How does a binder grip a helical surface where small nonpolar patches sit among amides, histidines and acids? It has to cover the greasy parts while leaving the polar groups with partners or with water. That is the problem at this site on translation machinery-associated 16, from Hypocreales.

The target sequence: MPSTLQKTRKHISKKRNGEAGVRDQRLEKLAAARSKREQPIVDRVNFFQQNLREQGTEPLEVPAIQALIHTYVHQYDEEYEAAKKTRRAGRPASTKEDLLKIKIAALEEEYSKGFLLPDITSAESVKQLDAWEGSWAYLTTIPWIKVTSAGNVRKSELPSKALN

The starting binder, a nanobody: QVQLVESGGGLVQPRGSLRLSCAASGFTISDYYLSWYRQAPGKEREMVSTITPKDGRTNYSDSVKGRFTISRDNAKNTVYLHMNSLKPEDTAVYYCNAATPKDSPWGQGTQVTVSS

Co-folded model of the target and the binder:
């Protein structure tokens, strides 16, 4: 009985090695794509949750939300400027410098069109965000908004595509 | 009770400098986000700079980065905006805002005019 099961598993493994290798690589690529989409959103929510807690875990007015977004959008400015200053004269921009510039530009464009964040405008939404334990799964259960640099607020949902 | 008072605006020549002040009362400025906004005639109000609670990290919009500096004096409970290399497009009413819960008070604004 044990050797028959082991022989069957070994035979299945050999027969599937070529197909399993392709499926494993495909599954690995899908998992990497999912993680690449999810982690930036999780990091963003962590930022807003922590800043909300530092300010007493109360609903915020639009100017306060804009202050948080502005801080988030510009969080890479110092690192970008430092990378520029360490570049040797006459050399092209480093890869790090170029990637930071692209990231900053993407965040600024999002803010002009509608920056996506958890809803922090009501006592109920704030309570839901404060209770979030850091998992992607529970982000579908909380309300979301978009806020523009002009201060316009609209309801939104967790996106199906990657954030910048 | 919670109040912000801006001062230091005026008329200035291009490439000149000004320092704006925002004196706060009724709360401790180091506990909250403090921001400078500006509004030019016929335009929407825009944030130009923010300083974070406690550790005082600063950030700036692209239009003023490298020219403006936000700072805070906790002993005087006052936030400053030091403006250098002023341009005509910097002409606006400048407002201070504090991100306190529920209130988020504004100051009355101070006019900055950069002659063309």
């Amino acid at each position: 009985m044990p050797s028959t099961l082991q022989k069957t598993r070994k035979h299945i493994s050999k027969k599937r090695n070529g197909e399993a290798g392709v499926r494993d690589q495909r599954l690995e690529k899908l998992a990497a794509a999912r993680s690449k989409r999810e982690q930036p959103i999780v990091d963003r929510v962590n930022f807003f949750q922590q800043n909300l807690r530092e300010q007493g875990t109360e609903p915020l007015e639009v100017p306060a939300i804009q202050a948080l977004i502005h801080t988030y959008v510009h969080q890479y400015d110092e690192e970008y400027e430092a990378a520029k200053k360490t570049r040797r004269a006459g050399r092209p921009a480093s890869t790090k410098e170029d990637l930071l510039k692209i990231k900053i530009a993407a965040l600024e464009e999002e803010y002009s069109k509608g920056f996506l964040l958890p809803d922090i405008t009501s006592a109920e939404s704030v309570k839901q965000l404060d209770a979030w334990e850091g998992s992607w799964a529970y982000l579908t259960t909380i309300p979301w908004i978009k806020v523009t640099s002009a201060g316009n607020v609209r309801k939104s949902e967790l996106p199906s595509k990657a954030l910048n | 009770q919670v109040q912000l008072v801006e001062s230091g605006g005026g008329l200035v020549q291009p490439r000149g400098s000004l320092r704006l002040s925002c004196a706060a009362s009724g709360f401790t400025i180091s506990d909250y986000y403090l921001s400078w906004y500006r509004q030019a005639p016929g335009k929407e109000r825009e944030m130009v700079s923010t300083i974070t609670p406690k550790d005082g990290r600063t950030n700036y919009s692209d239009s003023v980065k490298g020219r403006f500096t936000i700072s805070r004096d906790n002993a005087k409970n006052t936030v400053y905006l030091h403006m250098n290399s002023l341009k005509p497009e910097d002409t606006a009413v400048y407002y201070c805002n504090a991100a306190t819960p529920k209130d988020s008070p504004w100051g009355q604004g101070t006019q900055v005019t950069v002659s063309s």

All structures and binding effects here are computed rather than measured, and they may be mistaken. Residues are numbered sequentially along each chain, not by an antibody scheme. Each mutant is compared with the template, the best design so far, which changes only when a mutant improves on it.

## Asp103 to Tyr

Q: Is Asp103 to Tyr, in the binder's CDR3 loop, likely to harm binding?

A: Yes, the predicted harm is large. Asp103 has no steady target contact, yet with tyrosine the binder cannot be placed reliably. The contacts don't explain why.

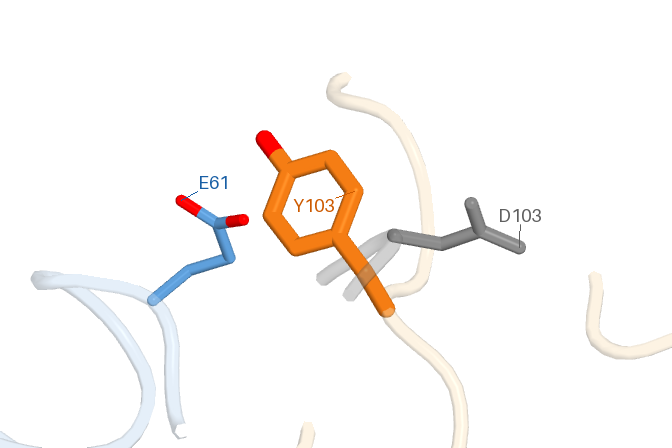
Asp103 to Tyr near target Glu61, with the old side chain gray, the new one orange and target residues blue. In every panel, a dashed line is a polar contact in that particular model; the text goes by what most predictions agree on, which may be fewer bonds.

## Asn59 to Asp

Q: A colleague expects the framework mutation Asn59 to Asp to weaken binding. Do the predictions agree?

A: Yes, by a wide margin. Asn59 rests against target His74, while the mutant has no dependable modelled position. Aspartate is nearly the same shape, so its charge is the likely problem, perhaps because target Asp77 is nearby.

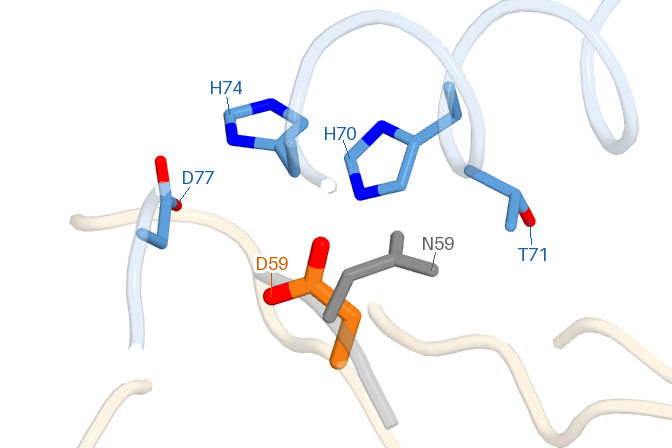
Asn59 to Asp, with target His70, Thr71, His74 and Asp77.

## Ala99 to Gly

Q: Which is predicted to bind more strongly, the CDR3 mutant Ala99 to Gly or the template?

A: The template, by far. Ala99 touches target Ala64, and with glycine no convincing complex emerges. Removing the methyl group may both cost packing and loosen the loop.

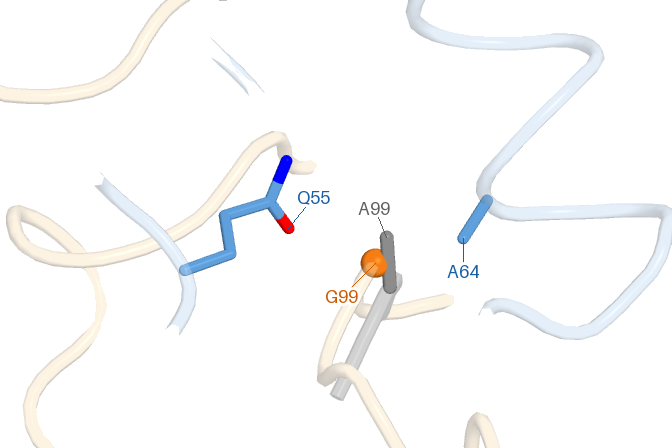
Ala99 to Gly, with target Gln55 and Ala64.

## Ser104 to Tyr

Q: Should Ser104 to Tyr, in CDR3, count as a gain of binding?

A: No, it is a large predicted loss. Serine lies against target Glu61. A bulky ring may not fit there, though the mutant's placement is too uncertain to tell.

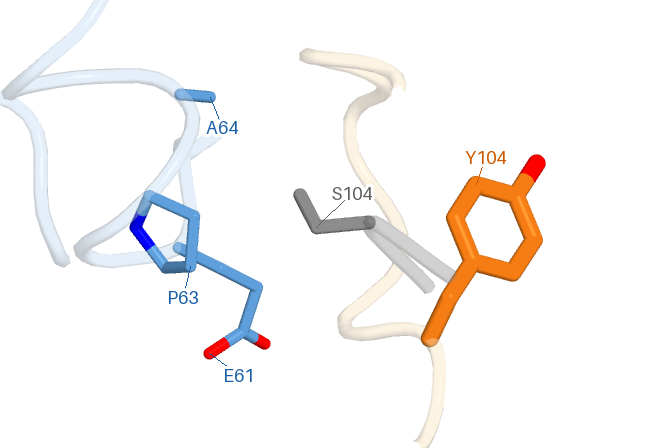
Ser104 to Tyr, laid onto the earlier design's pose, with target Glu61, Pro63 and Ala64.

## Pro101 to Leu

Q: Is Pro101 to Leu, also in CDR3, likely to be harmful?

A: No, it is predicted to help, and it becomes the template. Proline sits against target Glu58, whereas leucine only grazes Glu61.

The larger changes lie elsewhere. Binder Ala99 shifts its packing from target Ala64 to Pro63 and gains a backbone-to-backbone hydrogen bond with Ala64, while binder Lys65 gains a salt bridge to target Glu108. Binder Tyr33 loses contact with target Gln55, and binder Tyr37 loses its hydrogen bond to Gln66. Removing proline's rigid ring plausibly lets the loop settle differently.

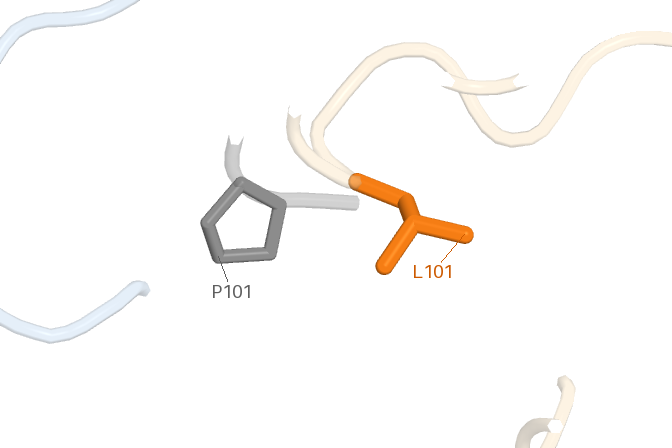
Pro101 to Leu, with the old binder laid onto the new pose and no target residue close enough to draw.

## Asp31 to Gln

Q: My colleague expects Asp31 to Gln, in CDR1, to bind more poorly. Is that so?

A: No, predicted binding is comparable, so Asp31 stays. Both side chains merely brush target Gln55, which may be why removing the charge matters little.

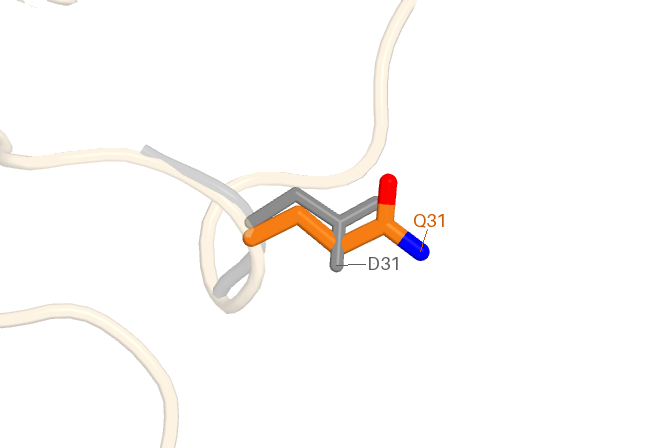
Asp31 to Gln, with no target residue close enough to draw.

## Asn59 to His

Q: How does Asn59 to His rank against the template?

A: The template is predicted to bind more strongly. Its Asn59 now contacts target His70 and His74. Histidine keeps His74 but trades His70 for Thr71, suggesting that the larger ring fits this spot less well.

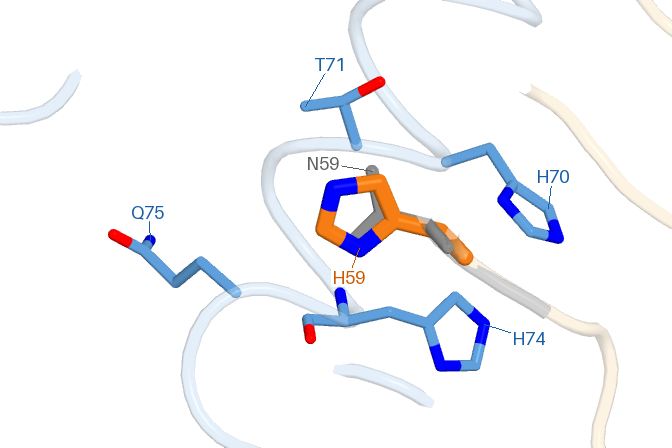
Asn59 to His, with target His70, Thr71, His74 and Gln75.

## Thr100 to Gln

Q: Is Thr100 to Gln, in CDR3, a gain-of-binding mutation?

A: No, computed binding falls sharply. In the template, Thr100 hydrogen-bonds to target Gln55 and nestles against it and Ala64. The mutant yields no trustworthy arrangement. Glutamine's polar group may reach too far to replace the threonine hydroxyl.

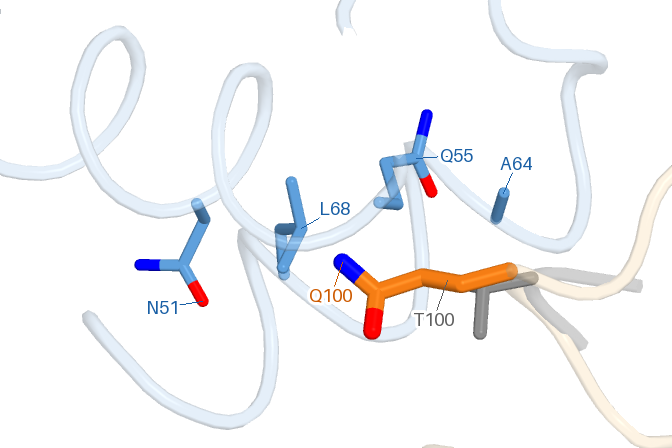
Thr100 to Gln, with target Asn51, Gln55, Ala64 and Leu68.

## Thr100 to Val

Q: Is Thr100 to Val likely to hurt binding?

A: Yes, it is predicted to hurt badly. Valine has threonine's shape, with a methyl in place of the hydroxyl. It still touches target Gln55 and Ala64 but loses the hydrogen bond, a probable cause of the drop. Other contacts shift too: binder Trp106 picks up target Pro63, while binder Lys65 loses its salt bridge to Glu108.

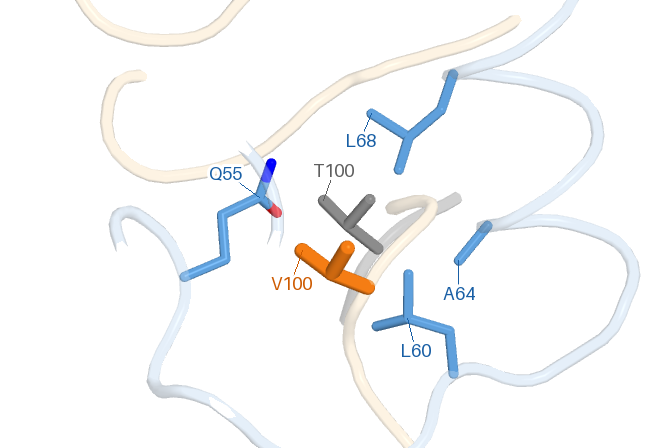
Thr100 to Val, with target Gln55, Leu60, Ala64 and Leu68.

## Asn59 to Asp, alongside Leu101

Q: My colleague predicts that Asn59 to Asp weakens the Leu101 template. What is your view?

A: Your colleague's view holds, as modelled binding is far weaker. Aspartate contacts target His70 and His74 just as asparagine does, so the contacts offer no explanation. An unwelcome negative charge remains a reasonable inference.

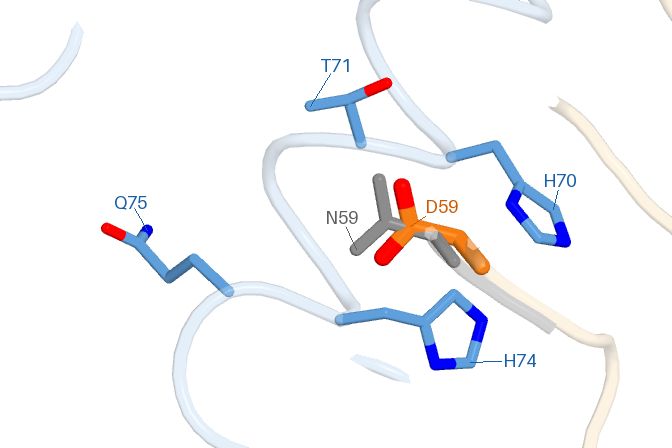
Asn59 to Asp, with target His70, Thr71, His74 and Gln75.

## Thr100 to Arg

Q: Which ranks higher, Thr100 to Arg or the template?

A: The template is predicted to bind much more strongly. Arginine hydrogen-bonds to the backbone of target Gln55 and Gly56 and reaches Leu60, but leaves Ala64. Binder Ala99 loses its backbone bond to Ala64, and binder Lys65 its bridge to Glu108. Accommodating the long, charged side chain seems to cost more than its new bonds repay.

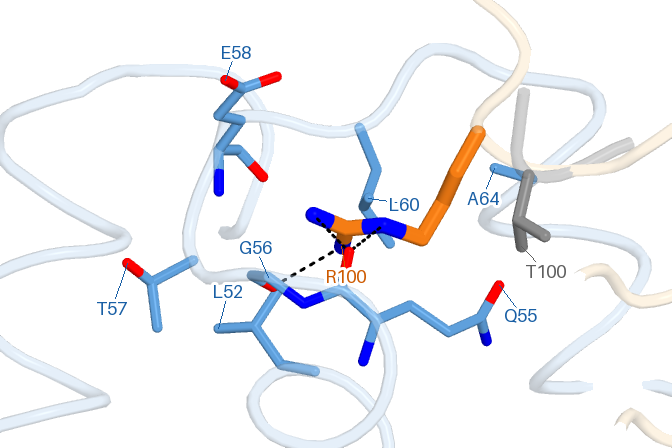
Thr100 to Arg, with target residues including Gln55, Gly56, Leu60 and Ala64.

## Asn59 to Thr

Q: Should Asn59 to Thr be considered a gain of binding?

A: Yes, it is a predicted gain, and Thr59 joins Leu101 in the template. Where asparagine only leans on target His70, threonine hydrogen-bonds to it while keeping contact with His74. Its short, neutral side chain appears to hold a hydroxyl at a suitable distance.

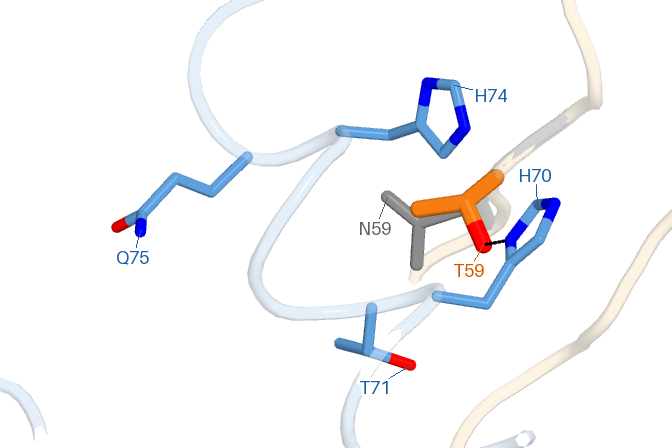
Asn59 to Thr, with target His70, Thr71, His74 and Gln75.

## Tyr33 to Leu

Q: Is Tyr33 to Leu, in CDR1, likely to damage binding?

A: Yes, the predicted damage is severe. Tyrosine hydrogen-bonds to target Asn51 and covers Ala67, Leu68 and Thr71, while leucine keeps only Ala67. Binder Ala99 and Thr100 also lose contacts with target Ala64. New links, including a salt bridge from binder Lys102 to target Glu58, do not compensate. This patch probably suits a broad ring with a polar tip.

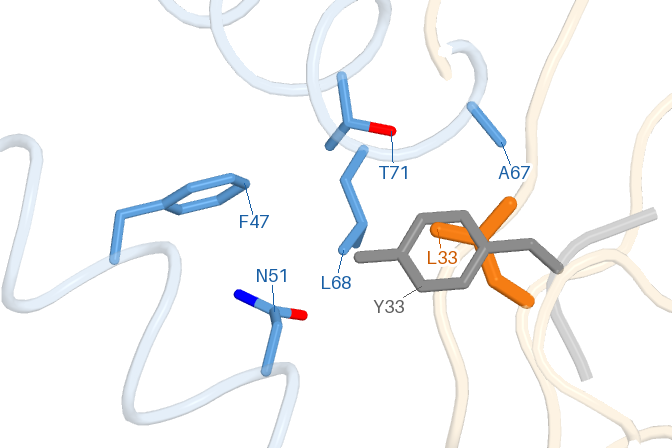
Tyr33 to Leu, with target Phe47, Asn51, Ala67, Leu68 and Thr71.

## Tyr33 to Pro

Q: Is Tyr33 to Pro expected to bind more poorly, as my colleague thinks?

A: Yes, it is predicted to be far weaker, with no reliable placement on the target. Proline has neither tyrosine's reach nor its hydroxyl for target Asn51, and it may distort the binder's backbone too.

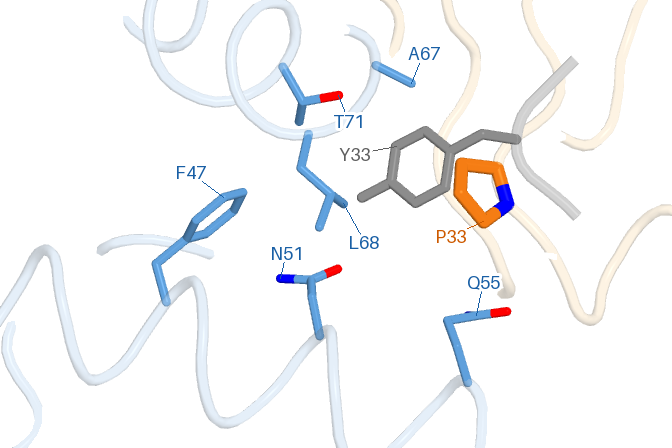
Tyr33 to Pro, with target residues including Asn51, Ala67, Leu68 and Thr71.

## Ala99 to Pro

Q: Between Ala99 to Pro and the template, which is the stronger predicted binder?

A: Neither; they look equivalent, and Ala99 stays. Proline lacks a backbone NH, and the hydrogen bond with target Ala64 disappears. Its ring, however, presses against target Pro63, Ala64 and Ala67, and binder Tyr37 regains its bond to Gln66. The gains and losses seem to cancel.

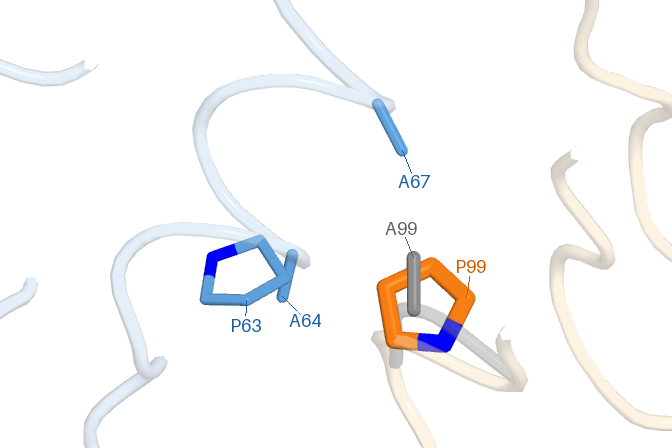
Ala99 to Pro, with target Pro63, Ala64 and Ala67.

## Thr100 to Phe

Q: Does Thr100 to Phe qualify as a gain of binding?

A: No, the computed effect is neutral, so Thr100 stays. Phenylalanine gives up the hydrogen bond to target Gln55, and binder Ala99 loses its backbone bond. In return, the ring spreads across target Gln55, Leu60, Ala64 and Leu68. This wider nonpolar contact may supply compensation that valine cannot.

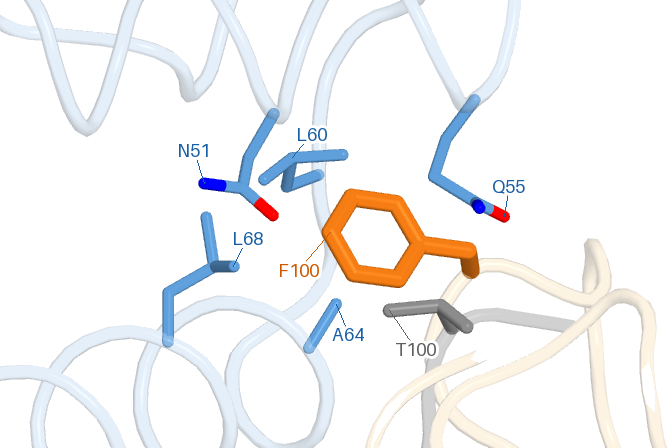
Thr100 to Phe, with target Asn51, Gln55, Leu60, Ala64 and Leu68.

## Asp103 to Glu

Q: Is Asp103 to Glu likely to be harmful?

A: No, it is predicted to be neutral, and Asp103 stays. In this template, either residue makes a backbone hydrogen bond with target Glu61 and holds a negative charge near that acid. The extra methylene changes neither feature.

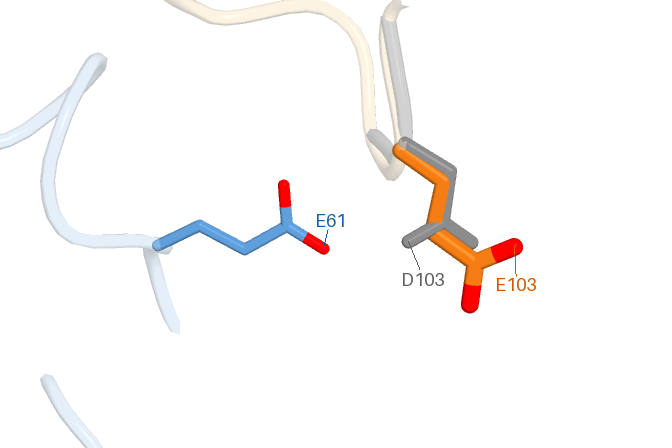
Asp103 to Glu, with target Glu61.

## What this target wants

The best design carries Pro101 to Leu and Asn59 to Thr. It is predicted to bind far better than the starting nanobody, and its interface is modelled with confidence.

Its sequence: QVQLVESGGGLVQPRGSLRLSCAASGFTISDYYLSWYRQAPGKEREMVSTITPKDGRTTYSDSVKGRFTISRDNAKNTVYLHMNSLKPEDTAVYYCNAATLKDSPWGQGTQVTVSS

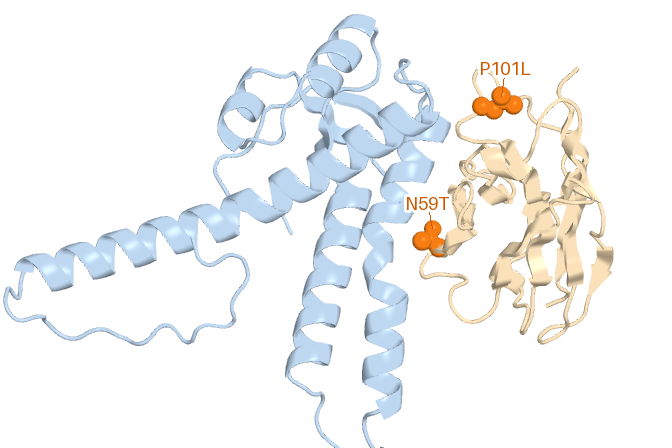
The final complex, with the target pale blue, the binder pale orange and the changed side chains, Thr59 and Leu101, as orange spheres.

The predictions favor tyrosine at binder position 33, covering target Ala67, Leu68 and Thr71 while bonding to Asn51. At position 59 they favor a short, neutral hydrogen-bonding partner for target His70, with threonine ahead of asparagine. Other framework contacts go untested: binder Met47 lies against target Gln66, Ala67 and His70, and binder Lys65 pairs with target Asp77.

In CDR3, they favor alanine or proline at 99, against target Pro63 and Ala64. Position 100 appears to need either threonine's hydrogen bond to target Gln55 or phenylalanine's broad packing. Leucine is preferred to proline at 101, probably through its effect on the loop.

The choices they disfavor are leucine or proline at 33, aspartate or histidine at 59, glycine at 99, glutamine, valine or arginine at 100, and tyrosine at 103 or 104. Overall, the modelled site rewards close nonpolar packing together with well-placed, uncharged hydroxyls.